Interviewer: The target is ribonuclease VapC from Chloroflexota: MRVLLNATFVIDYLRAEPAAVQRWRELISSGDEPLLTEIVVCEVRAGVAPIAMDGFLRFIRPIELIQPGPDAALLAGEWRAEARGRGVTLGLADALIAAAAHAVGATVLTRNVRDFSLTPVAVAAY

The starting nanobody, numbered sequentially along its chain, is: QVKLEESGGGLVQAGGSLRLSCAASGRNFSKLVMGWFRQTPGKERELVAAISPFIGYIHYADSVKGRFTISRDNAKSTVYLQMNSLKPEDTAVYYCAAVGVFSPLDYWGPGTQVTVSS

Predicted structure:
């Protein structure tokens, strides 16, 4: 299974939160394929303390970075327009993360499944 | 609040070994990046080694790779620096530091002197 790591998961893993550590262990042992987007890398990087930077970079280095391209960006935009039409805001980052996962048939791994409820993307909690 | 106290410094001949310890008190030791820094008079503190709370990620300065080993014991809230093959250039005050991965706050020990004689 291909699993796109949302920023909440990466942050919790880097903090050594037990649920995230256990879910990472399960993901690796099952042979699931972890994925990142540039958006998630950017969101997490913004908060990383200098002393922790080398560890963060070594964590992300082996993980496949997916770049979904313009069709996925248009789809993310469509989802945002649909949400706006219903009086609800779907954030730019969440929309793009969801569209990237959708384009490659991946499940988004997140602390907050509700953040993606305005999109058809497959979502899992930990 | 995290409080840090180093021990194990002293005088040693070149080629010798020392083991520094840093005892931490306070909550959340296991979630902190632990590091050792060193400072000689007139220079800024230099990162020597760091060990992240997530498994498998350890950093060493190039000048100490292969000679120094950092480790942590979460049950004892202690981080260690094993220093082998010591050189006069390793003479410095060594400081223990604790930093959250995403926190702007850091905590420092008072430092311990290491002196390597030729």
């Amino acid at each position: 299974m291909r699993v796109l790591l949302n920023a909440t998961f990466v942050i919790d893993y880097l903090r050594a939160e037990p649920a995230a550590v256990q879910r990472w262990r399960e993901l690796i042992s099952s042979g699931d394929e972890p994925l990142l987007t540039e958006i998630v890398v950017c969101e997490v990087r913004a908060g990383v303390a200098p002393i922790a930077m080398d560890g963060f970079l070594r964590f992300i280095r082996p993980i496949e970075l997916i770049q979904p391209g313009p069709d996925a960006a248009l789809l993310a935009g469509e989802w945002r327009a649909e949400a706006r039409g219903r009086g609800v805001t779907l954030g730019l980052a969440d929309a793009l993360i969801a569209a990237a996962a959708h384009a490659v048939g991946a499940t988004v791994l997140t602390r907050n499944v509700r953040d993606f409820s305005l999109t058809p993307v497959a979502v899992a909690a930990y | 609040q995290v409080k840090l106290e180093e021990s194990g410094g002293g005088l040693v001949q070149a080629g010798g070994s020392l083991r520094l310890s840093c005892a931490a008190s306070g909550r959340n030791f296991s979630k902190l990046v632990m590091g050792w820094f060193r400072q000689t008079p007139g220079k800024e503190r230099e990162l020597v080694a760091a060990i992240s709370p997530f498994i498998g990620y350890i950093h060493y300065a190039d000048s100490v790779k292969g000679r120094f080993t950092i480790s942590r014991d979460n049950a004892k809230s202690t981080v260690y620096l094993q220093m082998n093959s010591l050189k006069p250039e390793d003479t410095a005050v060594y400081y223990c530091a604790a930093v959250g991965v995403f926190s702007p706050l850091d905590y420092w020990g008072p430092g311990t002197q290491v002196t390597v004689s030729s």

Designer: Every structure and every verdict on binding here comes from computation rather than measurement.

Interviewer: The first round is F54P in the binder's CDR2, where phenylalanine rests against target Y13, L14 and G55. What happens to binding?

Designer: Predicted binding rises sharply, making this the current lead. P54 keeps target Y13 and exchanges the other contacts for A16. Proline may steady the loop, or simply fit better than a large ring.

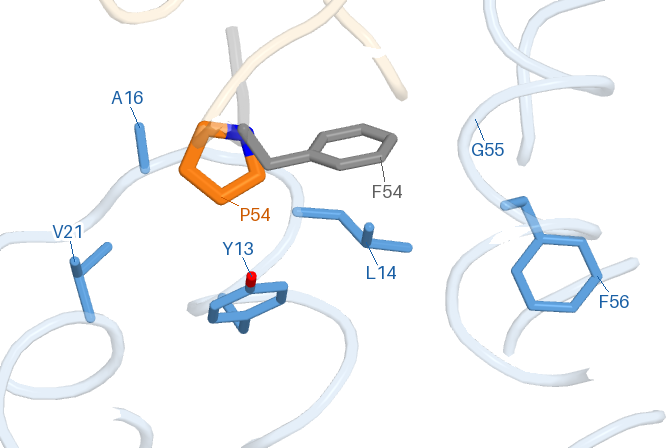
F54P, with the old side chain gray, the new one orange, and target residues including Y13, L14, A16 and G55 blue. Throughout, dashed lines are the polar contacts of just the one model drawn; some don't hold up in repeat predictions, and the text doesn't count them.

Interviewer: Binder S52 grazes target I51 and A52, while P54 meets target Y13 and A16. Does S52N with P54Y strengthen binding?

Designer: No, it is predicted to be far weaker, and no reliable bound arrangement emerges. Restoring an aromatic ring at 54 may undo proline's benefit, though the asparagine could also contribute.

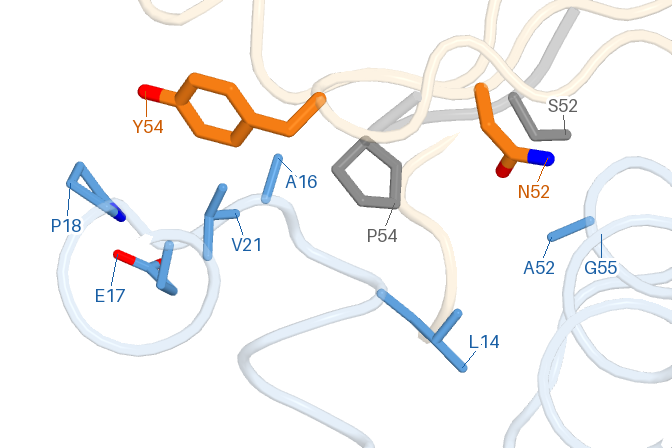
P54Y and S52N beside target L14, A16, A52 and G55.

Interviewer: Next come P53T, P54I and F102Y. P53 brushes target L14 and A16, next to P54's contacts. In CDR3, F102 nestles among target I11, L14, R15, V44, G47 and V48. Is binding raised, lowered or preserved?

Designer: Greatly lowered in the prediction, with no dependable placement. The added hydroxyl may not suit that largely nonpolar pocket, or losing both prolines may loosen CDR2.

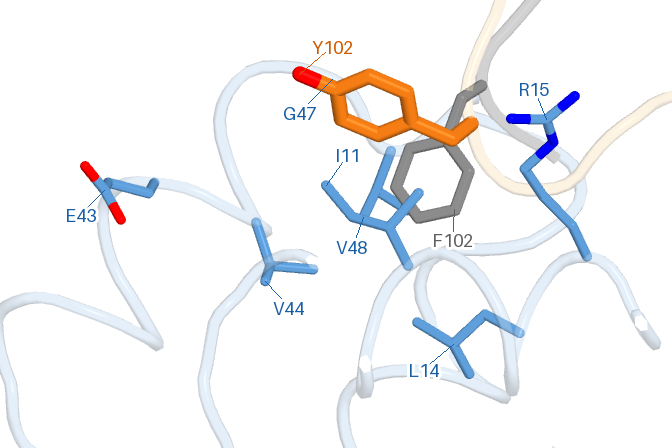
F102Y among target I11, L14, R15, V44, G47 and V48.

Interviewer: Are S52I and D106Y likely to reinforce the interaction? S52 only skims target I51 and A52, and CDR3's D106 has no consistent partner.

Designer: Yes, modelled binding improves, and both mutations join the current lead. I52 lies against target A52 and G55, and Y106 against target I51, although binder I58 loses its backbone hydrogen bond to target R58. Extra nonpolar contact probably outweighs that loss, but neither mutation can take sole credit.

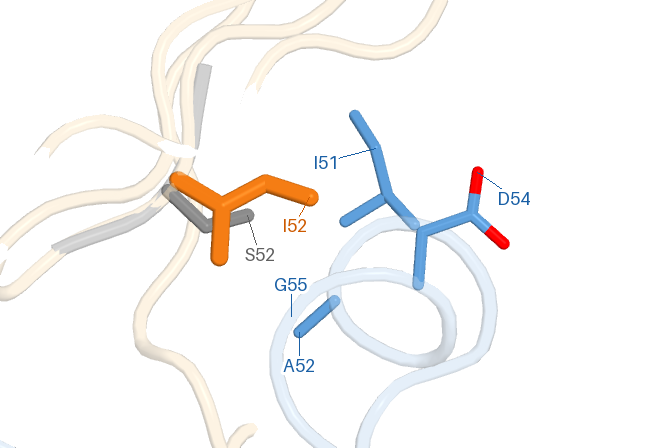
S52I near target I51, A52, D54 and G55.

Interviewer: In CDR1, S30 just reaches target A16. What happens with S30G?

Designer: Predicted binding stays about level, so the lead keeps serine. Glycine grazes the same residue, suggesting this side chain contributes little.

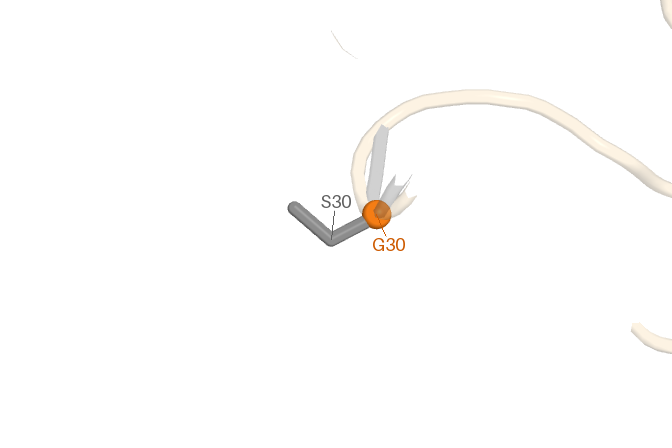
S30G, with no target residue close enough to be drawn.

Interviewer: Do V33I, P53G and F102Y strengthen binding? CDR1's V33 sits against target I51 and A52, P53 skims target L14 and A16, and F102 fills its pocket.

Designer: No, expected binding falls steeply, and the binder cannot be placed with confidence. F102Y again accompanies a collapse, which makes it suspect, but crowding at 33 or flexibility at 53 could be responsible.

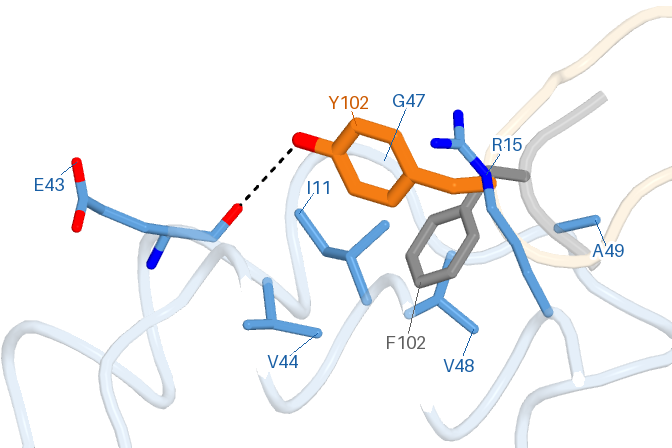
F102Y with target I11, R15, V44, G47 and V48.

Interviewer: Binder I52 contacts target A52 and G55, and Y57, also in CDR2, covers target G55 and R58. Do I52R and Y57T raise, lower or preserve binding?

Designer: They lower predicted binding severely. R52 keeps target A52, forms a salt bridge with target D54 and hydrogen bonds to target I51's backbone. However, T57 retains only target R58, and binder H59 loses its hydrogen bond to D54. The new polar links apparently cannot repay what is lost.

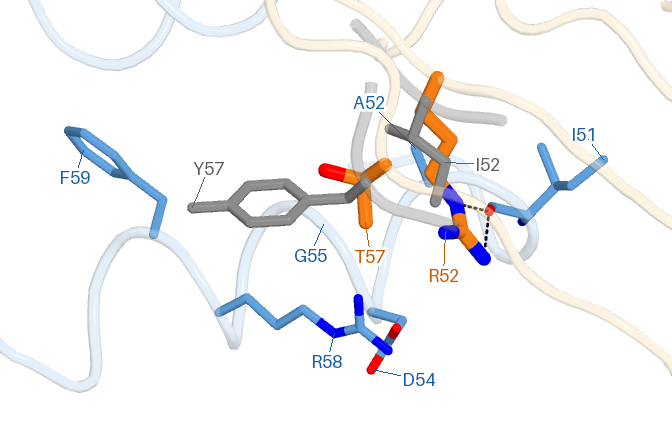
I52R and Y57T beside target I51, A52, D54, G55 and R58.

Interviewer: Is Y57F with G100D likely to reinforce the interaction? Y57 lies on target G55 and R58, and CDR3's G100 lightly touches target A49.

Designer: No, it is predicted to be badly undermined. F57 adds target D54 to its contacts and D100 forms a salt bridge with target R15, so the contacts don't explain the drop. Perhaps the loop needs glycine's backbone freedom, or the tyrosine hydroxyl matters.

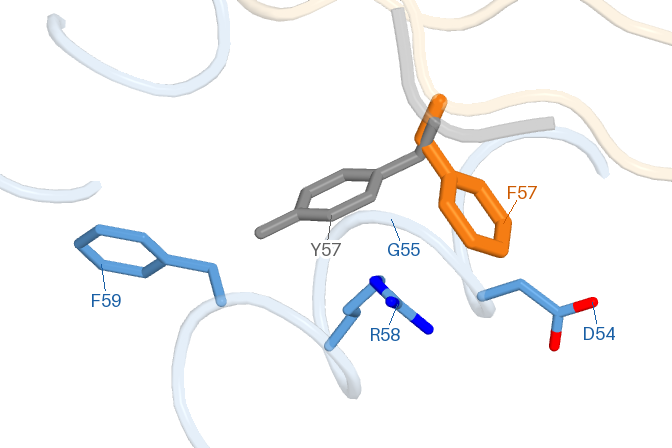
Y57F near target D54, G55, R58 and F59.

Interviewer: CDR1's K31 leans on target A16 and forms a salt bridge with target E17. P53 grazes target L14 and A16, and binder I55 grazes target Y13. What happens with K31D, P53K and I55Y?

Designer: Computed binding goes far down, leaving no trustworthy complex. Aspartate at 31 would plausibly repel target E17, although the larger CDR2 side chains may also interfere.

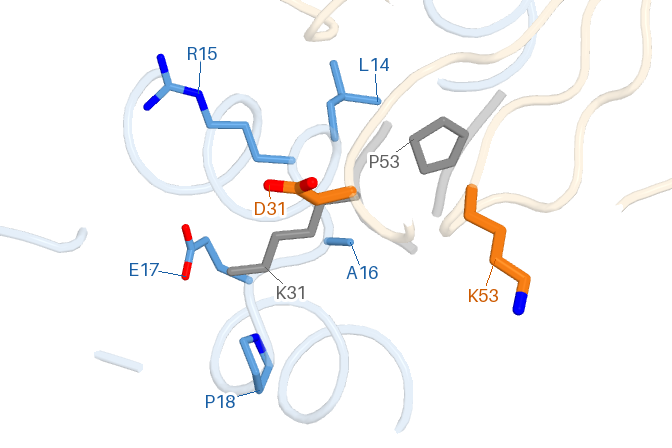
K31D and P53K beside target L14, R15, A16, E17 and P18.

Interviewer: Do K31R, I52E and Y57F strengthen binding? In the lead, K31 meets target A16 and E17, while I52 and Y57 together cover target A52, G55 and R58.

Designer: No, the prediction is much weaker. R31 keeps the salt bridge but loses target A16. E52 touches target A52 and hydrogen bonds to target G55's backbone, F57 adds target D54, and P54 gains target V21. Glutamate may be uncomfortable near the acidic D54, but its effect isn't isolated.

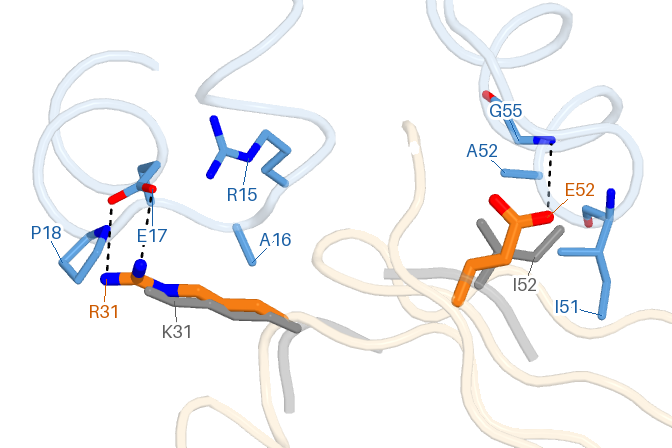
I52E and K31R with target A16, E17, A52 and G55.

Interviewer: CDR3's V101 sits against target L14 and A52, its backbone hydrogen bonded to that of target A49. Y106 rests on target I51. Do V101L and Y106R raise, lower or preserve binding?

Designer: They lower it heavily in the model, with no convincing bound position. Leucine may fit poorly, and arginine brings charge to a nonpolar contact. Either could matter.

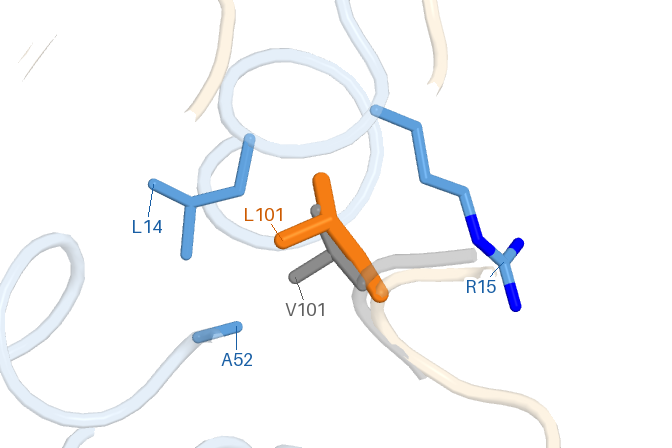
V101L near target L14, R15 and A52.

Interviewer: Is Y106H alone, replacing the ring on target I51, likely to reinforce the interaction?

Designer: No, predicted binding weakens, so tyrosine stays. H106 has no lasting contact with the target. The smaller, more polar ring seems unable to cover I51, which supports a real contribution from Y106.

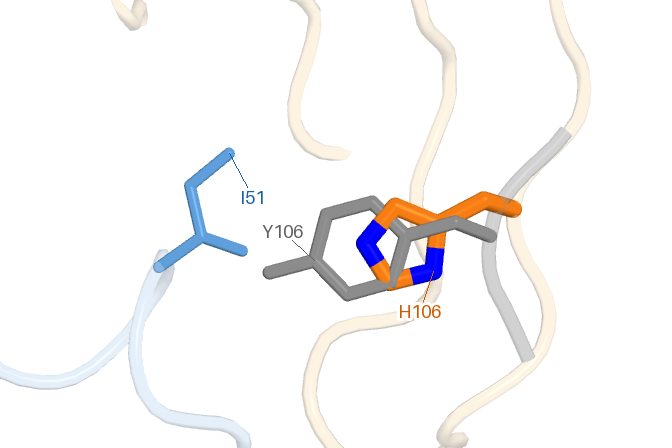
Y106H beside target I51.

Interviewer: What happens with I58T in CDR2 plus S103D and P104S in CDR3? S103 brushes target A49, while I58 and P104 have no stable contacts in the current lead.

Designer: Expected binding goes up, and all three are carried forward. T58 just reaches target R58, D103 still brushes A49, and S104 finds no steady partner. Such faint contacts don't explain the gain. A change in loop shape is possible, but I can't assign it to one mutation.

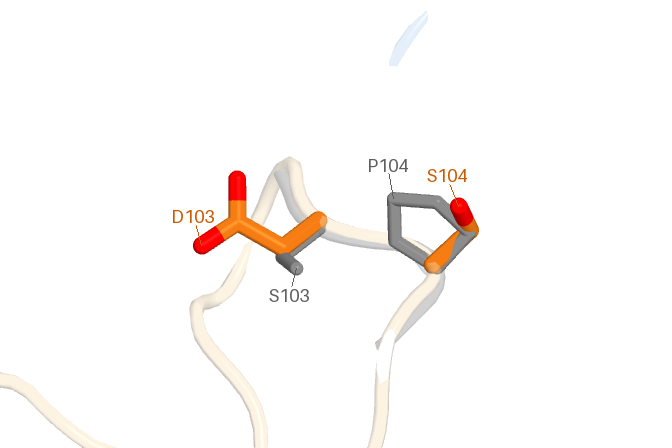
S103D and P104S, with no target residue near enough to be drawn.

Interviewer: Do S30L, V33N and I52M strengthen binding? S30 skims target A16, V33 contacts target I51, and I52 now lies along target A52, D54 and G55.

Designer: No, modelled binding is far weaker, and the binder's placement becomes uncertain. Polar asparagine beside target I51 is a plausible cause, though flexible methionine or the added leucine may share the blame.

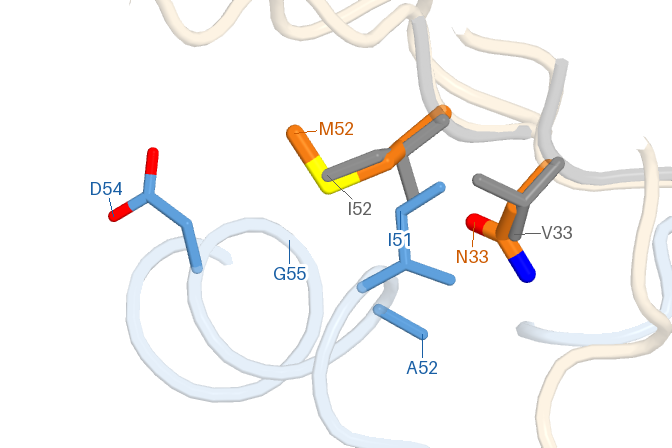
I52M and V33N near target I51, A52, D54 and G55.

Interviewer: Does V101L by itself raise, lower or preserve binding? Valine still touches target L14 and A52 and makes the backbone bond to target A49.

Designer: It lowers predicted binding sharply. Leucine keeps all those interactions and adds target V48, so contacts alone don't account for it. I infer that the compact, beta-branched valine suits the space or the loop's shape better.

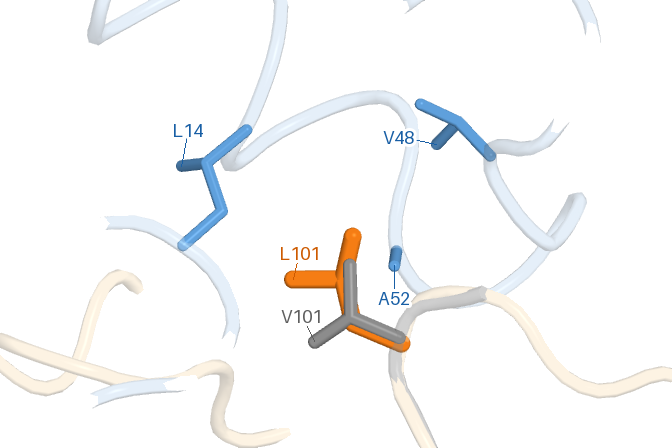
V101L among target L14, V48 and A52.

Interviewer: Which design comes out best overall?

Designer: The one carrying S52I, F54P, I58T, S103D, P104S and D106Y, predicted to bind far better than the start, with a confidently modelled interface: QVKLEESGGGLVQAGGSLRLSCAASGRNFSKLVMGWFRQTPGKERELVAAIIPPIGYTHYADSVKGRFTISRDNAKSTVYLQMNSLKPEDTAVYYCAAVGVFDSLYYWGPGTQVTVSS

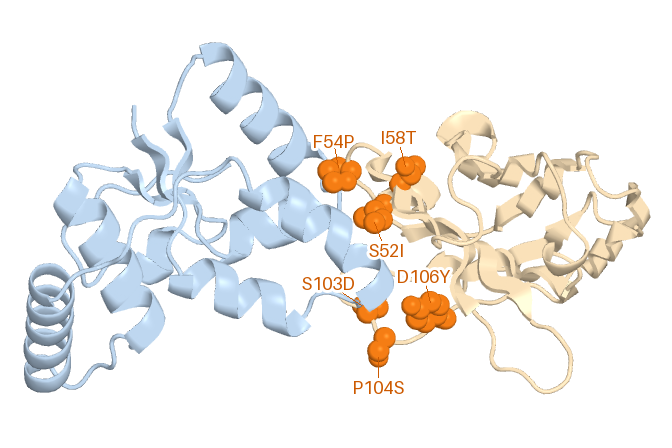
The whole final complex, with the target pale blue, the binder pale orange and side chains that differ from the start as orange spheres.

Interviewer: What does this target want from a binder?

Designer: The predictions favor closely fitted nonpolar contacts. Binder F102 occupies the pocket formed by target I11, L14, R15, V44, G47 and V48, beside a compact V101 whose backbone pairs with target A49. Target I51 is surrounded by binder V33 and Y106 and framework residues F37, L47 and A50, so hydrophobic or aromatic side chains suit that patch.

In CDR2, they favor proline at 54 against target Y13 and A16, with isoleucine at 52 and tyrosine at 57 over the target helix around G55. Polar support comes from a positive K31 facing target E17, and from H59 hydrogen bonding to target D54. Binder T58, D103 and S104 are favored as a group, for unclear reasons.

The clearest things to avoid, from single mutations, are leucine at 101, histidine at 106 and phenylalanine at 54. Charge at 52 and tyrosine at 102 look unfavorable too, but appear only in combinations. Preserving the existing fit takes priority over adding contacts, since even variants with new salt bridges are predicted to bind far worse.